User: The target is a TIR domain-containing protein from Acuticoccus: MAVHGVFISSKSKDGGAIDRALRERFSEVYRVGVEFWLVDTARDADQLAAVMRPALSSSDKMFVAALTRDTFSMLSSAARLWLTAPGRGWNERRDGRGLEAGAETPLAFAVAA
The starting antibody Fv, numbered sequentially along each chain (H: heavy, L: light, target residues unprefixed), is: VH: EVKLVESGGDLVKPGGSLKLSCAASGFTFSDYFMSWVRQTPDKRLEWVATINPYGYRTYYPDSVKGRFTISRDNAKNTLYLQMSSLKSEDTAMYYCARGDERLPFLLAYWGQGTTVTVSS VL: DIELTQSPSSLTVTAGEKVTMSCKSSQSLDSPYDKLTYLTWYQQKPGQPPKLLIYWVSNRYSGVPDRFTGSGSGRDFTLTISSVQAEDLAVYYCQNSDFSPQTFGAGTKLELK

Model: All structures and outcomes here come from computational prediction, and none has been confirmed by experiment.

User: What does H:Tyr59→Ser/L:Tyr38→Phe do?

Model: Predicted affinity falls, so the starting design remains the incumbent. H:Tyr59 in CDR-H2 hydrogen-bonds to Asp44, which serine fails to do. In CDR-L1, phenylalanine rests against Arg43 and Val51 but lacks tyrosine's hydroxyl for bonding to Arg43. Either missing bond could be responsible.

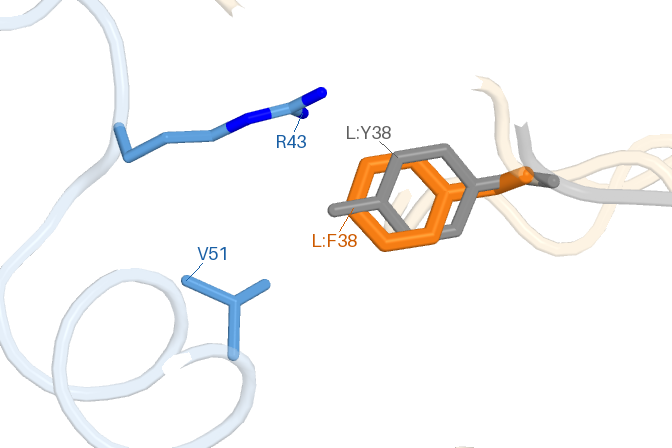
L:Tyr38→Phe beside Arg43 and Val51, with the old side chain gray, the new one orange and target residues blue. These views use one predicted model apiece and draw its polar contacts as dashes; the description keeps to bonds found in a majority of the models.

User: What about L:Phe99→Ala?

Model: It ranks about the same and is not kept. This CDR-L3 ring lies against Arg43, Gln47, Ala50 and Val51, while alanine reaches only Gln47. The contacts do not explain why that loss costs so little.

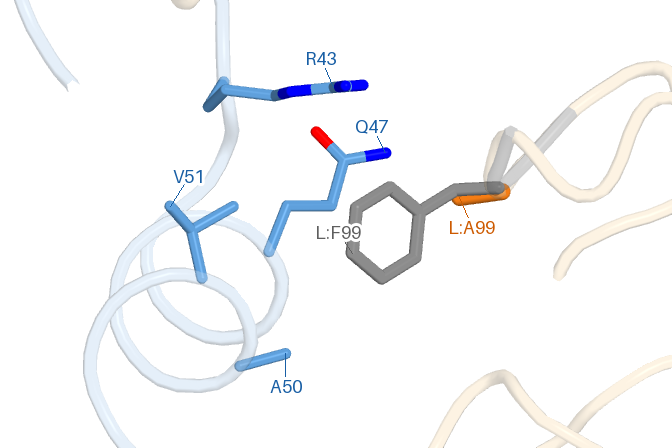
L:Phe99→Ala with Arg43, Gln47, Ala50 and Val51.

User: And H:Tyr59→Phe/H:Leu103→Tyr?

Model: This mutant ranks far worse, and no reliable binding arrangement emerges. Phenylalanine cannot make the hydrogen bond to Asp44, and tyrosine adds bulk where CDR-H3's leucine meets Pro54. Their effects cannot be separated.

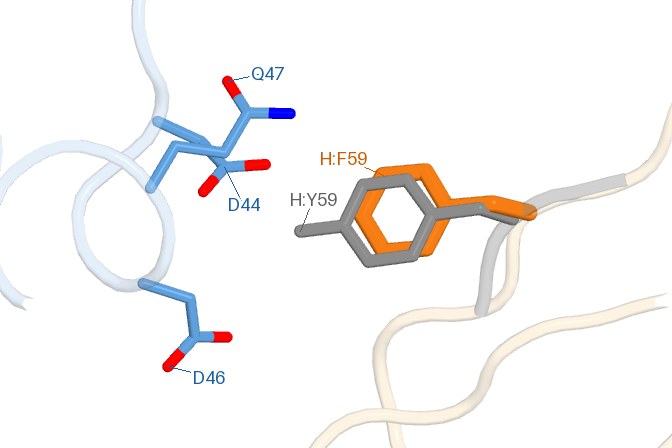
H:Tyr59→Phe laid onto the earlier pose, near Asp44, Asp46 and Gln47.

User: How does H:Phe105→Ala/L:Lys35→Gly fare?

Model: Predicted affinity falls sharply, and the mutant's placement is uncertain. In the incumbent, H:Phe105 covers Ala50, while L:Lys35 hydrogen-bonds to the backbone of Arg23 and Arg25 and lies along Glu24, Arg25 and Ser27. Trimming both side chains plausibly removes too much support.

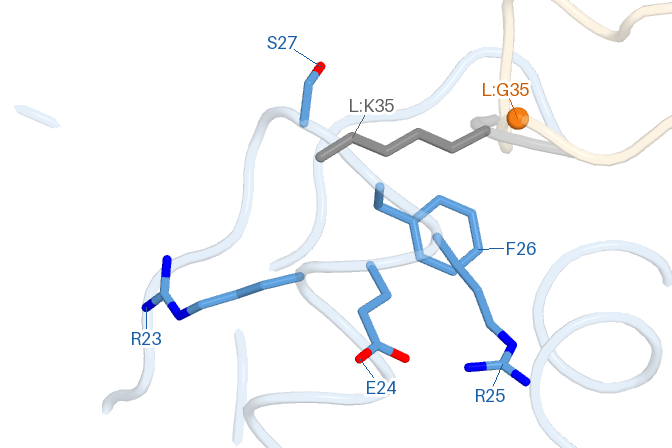
L:Lys35→Gly alongside Arg23 through Ser27.

User: What happens with L:Tyr33→Thr/L:Ser100→Asn?

Model: Predicted affinity rises, making this the incumbent. L:Tyr33 has a backbone hydrogen bond with Thr41 and leans on Ala42 and Arg43; threonine keeps only Ala42. Neither residue at L:100 touches the target steadily. H:Tyr59 gains packing against Asp44, but the contacts offer no clear cause for the improvement.

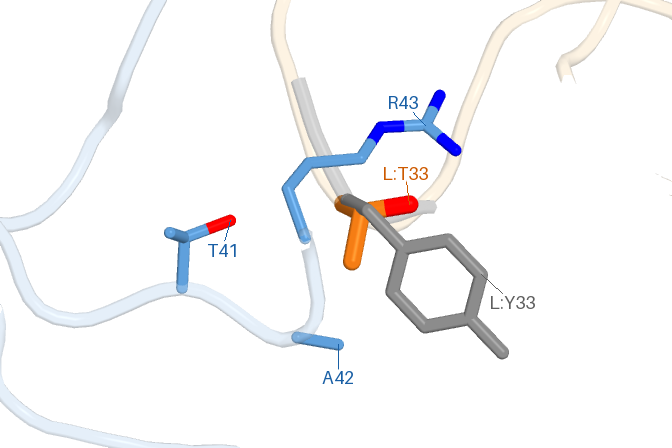
L:Tyr33→Thr with Thr41, Ala42 and Arg43.

User: What does H:Arg57→Lys change?

Model: The mutant is predicted to bind much more weakly. Lysine preserves this CDR-H2 arginine's salt bridges to Asp44 and Asp46 but stops packing against Asp44, and L:Trp56 loses Pro54. Charge alone seems insufficient: arginine's broad, flat guanidinium group may fit the acidic pair better.

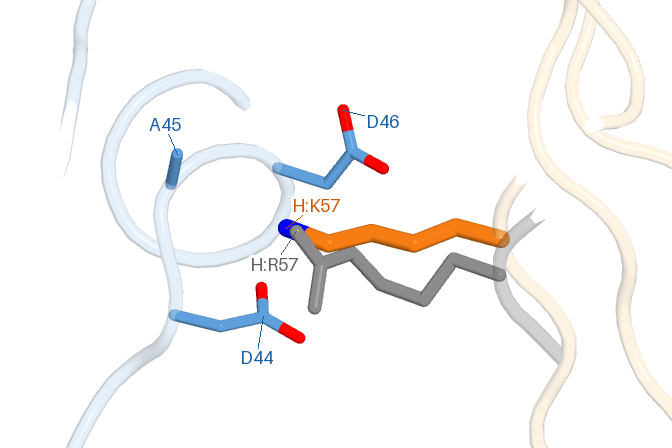
H:Arg57→Lys with Asp44, Ala45 and Asp46.

User: And H:Pro104→Thr/L:Thr33→Glu?

Model: Predicted affinity holds about level, so the incumbent stays. Proline sits against Ala50, whereas threonine only grazes Ala50 and Arg53. Glutamate adds Arg43 to the Ala42 contact, and L:Asp34 picks up Val51. Gains and losses may cancel.

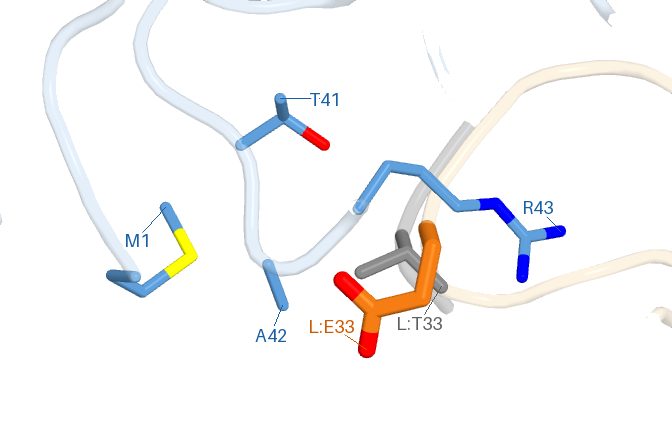
L:Thr33→Glu near Met1, Thr41, Ala42 and Arg43.

User: How about H:Arg102→Ile/L:Thr33→Glu?

Model: It ranks worse. Isoleucine trades this CDR-H3 arginine's hydrogen bonds to the Pro54 and Leu56 backbone for packing on Arg53 and Pro54. Glutamate bonds to Ala42's backbone and touches Arg43. The trade may be unfavorable in this setting, though neither edit is isolated.

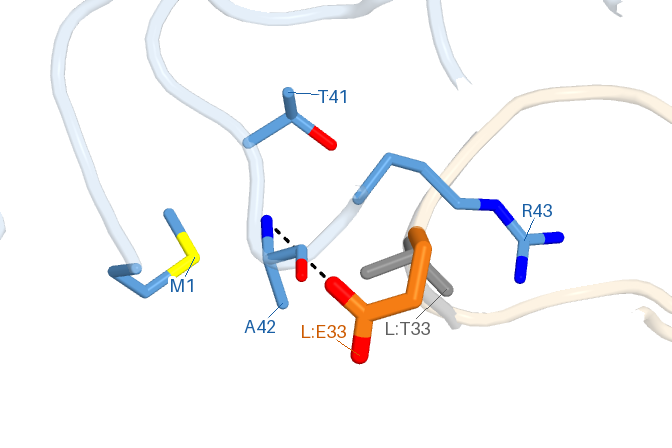
L:Thr33→Glu with target residues Met1 and Thr41 through Arg43.

User: What comes of L:Asp98→Asn/L:Phe99→Leu?

Model: Weaker binding is predicted. Neutral asparagine reduces a salt bridge with Arg43 to a hydrogen bond, and leucine merely brushes Arg43 and Gln47. CDR-L1 gains contacts with Ser27 and Met1, but L:Ser31 loses its bond to Arg43. A looser hold on that arginine is a plausible cause.

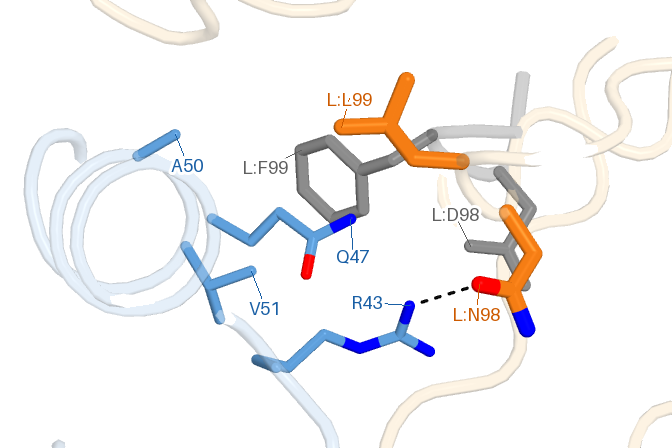
L:Asp98→Asn/L:Phe99→Leu with Arg43, Gln47, Ala50 and Val51.

User: What about H:Arg102→Ile/H:Pro104→Thr?

Model: This pair ranks better and becomes the incumbent. Isoleucine again swaps hydrogen bonds for packing on Arg53 and Pro54, and threonine skims Ala50 and Arg53. H:Phe105 gains Asp46, and L:Thr33 gains Arg43. Neither edit brings improvement alongside L:Thr33→Glu, so they may work together, with proline's removal letting CDR-H3 settle around the isoleucine.

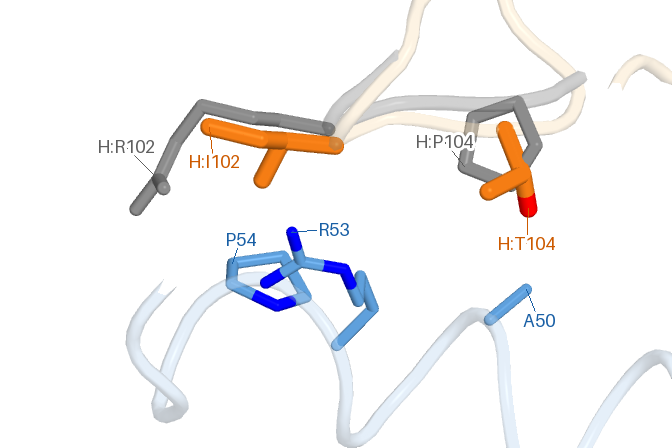
H:Arg102→Ile/H:Pro104→Thr near Ala50, Arg53 and Pro54, with the old binder laid onto the new pose.

User: And H:Leu107→Pro?

Model: The mutant is predicted to bind more tightly and takes over as incumbent. Neither side chain makes lasting contact with the target, and H:Leu103 loosens from Pro54. Contacts cannot account for the gain; proline might stiffen CDR-H3 in a useful shape.

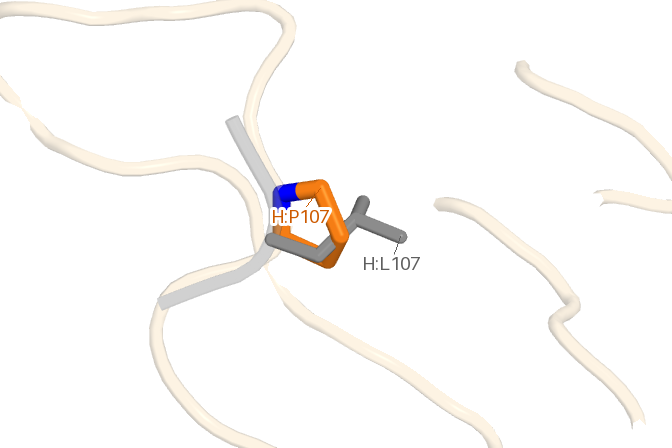
H:Leu107→Pro, with no target residue close enough to draw.

User: What does H:Leu103→Asp do?

Model: Predicted affinity falls steeply. Leucine only brushes Pro54, and aspartate makes glancing contact with Ala50, Val51 and Pro54. The binder shifts, taking H:Ile102 off Arg53 and Pro54 and costing H:Arg57 its packing on Asp44. A charge probably sits poorly beside this nonpolar patch.

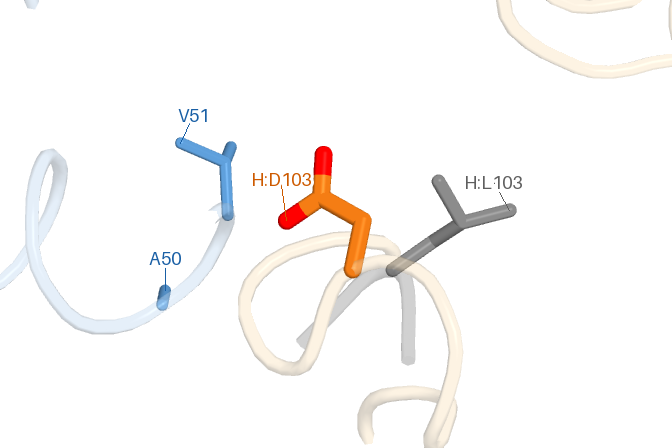
H:Leu103→Asp near Ala50 and Val51, with the old binder laid onto the new pose.

User: How does H:Tyr54→Gly/L:Thr33→Glu compare?

Model: The ranking is essentially unchanged, and the incumbent stands. H:54 in CDR-H2 has no stable target contact as either residue. Glutamate keeps threonine's contacts with Ala42 and Arg43 and adds a hydrogen bond to Ala42's backbone, without evident benefit.

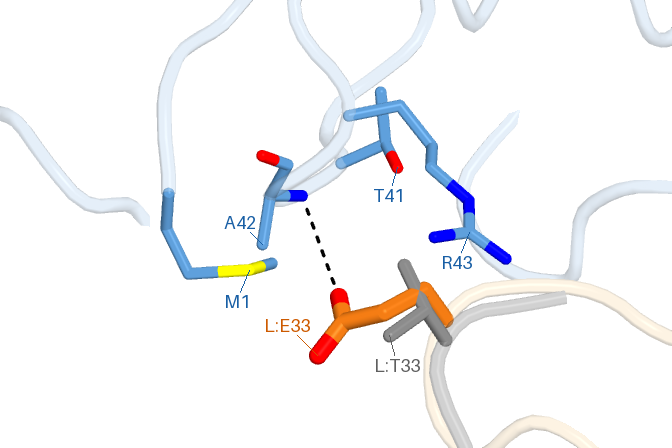
L:Thr33→Glu beside Met1, Thr41, Ala42 and Arg43.

User: What about L:Phe99→Val?

Model: It ranks worse. Of the ring's four partners, valine retains only Gln47. L:Ser31 and L:Thr33 also lose Arg43, although L:Tyr38 gains it. Since alanine is tolerated in the starting design, lost bulk alone is an incomplete explanation; the disturbance around Arg43, or the changed background, may matter.

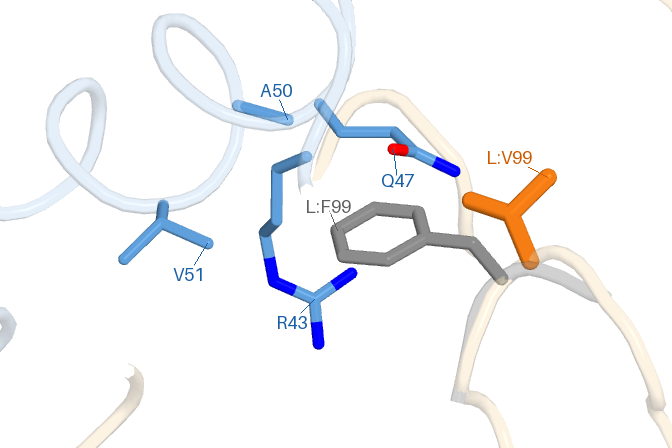
L:Phe99→Val with Arg43, Gln47, Ala50 and Val51.

User: And H:Leu103→Gln/H:Phe105→Asn?

Model: Much weaker binding is predicted. Glutamine, like leucine, only grazes Pro54, but asparagine gives up the ring's contacts with Asp46, Gln47 and Ala50. The light chain also loses contacts with Arg43 and Val51. Two polar replacements probably suit this helix face badly, though their shares are unknown.

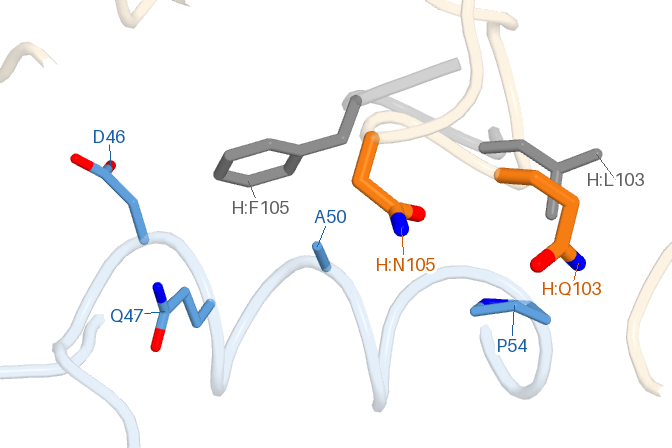
H:Leu103→Gln/H:Phe105→Asn with Asp46, Gln47, Ala50 and Pro54.

User: Which design is best overall?

Model: The incumbent carrying L:Tyr33→Thr/L:Ser100→Asn, H:Arg102→Ile/H:Pro104→Thr and H:Leu107→Pro ranks far better than the start, with a confidently predicted interface: VH: EVKLVESGGDLVKPGGSLKLSCAASGFTFSDYFMSWVRQTPDKRLEWVATINPYGYRTYYPDSVKGRFTISRDNAKNTLYLQMSSLKSEDTAMYYCARGDEILTFLPAYWGQGTTVTVSS VL: DIELTQSPSSLTVTAGEKVTMSCKSSQSLDSPTDKLTYLTWYQQKPGQPPKLLIYWVSNRYSGVPDRFTGSGSGRDFTLTISSVQAEDLAVYYCQNSDFNPQTFGAGTKLELK

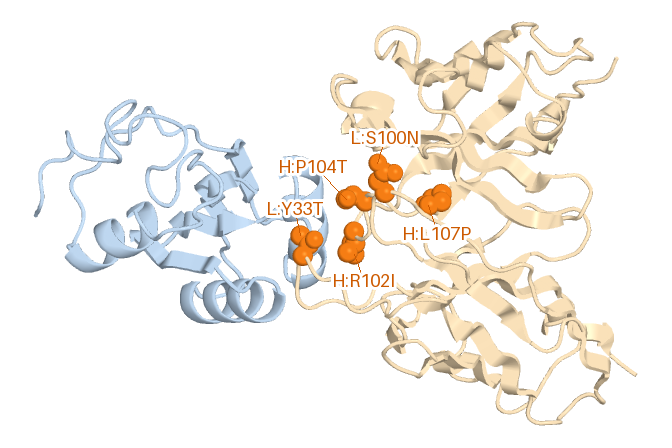
The final complex, with the target pale blue, the binder pale orange and changed side chains as orange spheres.

User: What does this target want from a binder?

Model: The predictions favor arginine at H:57 against Asp44 and Asp46, supported by hydrogen bonds from H:Tyr59 and H:Asn52. Arg43 is met by acidic L:Asp34 and L:Asp98 and the hydroxyl of L:Ser31, while L:Lys35 holds the backbone of Arg23 and Arg25.

Along the helix from Asp46 to Pro54, they favor largely nonpolar cover from H:Phe105, L:Phe99, L:Trp56 and H:Ile102, with H:Glu101 pairing with Arg53. That isoleucine is favored together with H:Thr104, and H:Pro107 helps without touching the target.

They argue against lysine at H:57, aspartate at H:103 and valine at L:99. Removing the H:Tyr59 hydroxyl or the H:Phe105 ring also looks risky, though that evidence comes only from paired edits.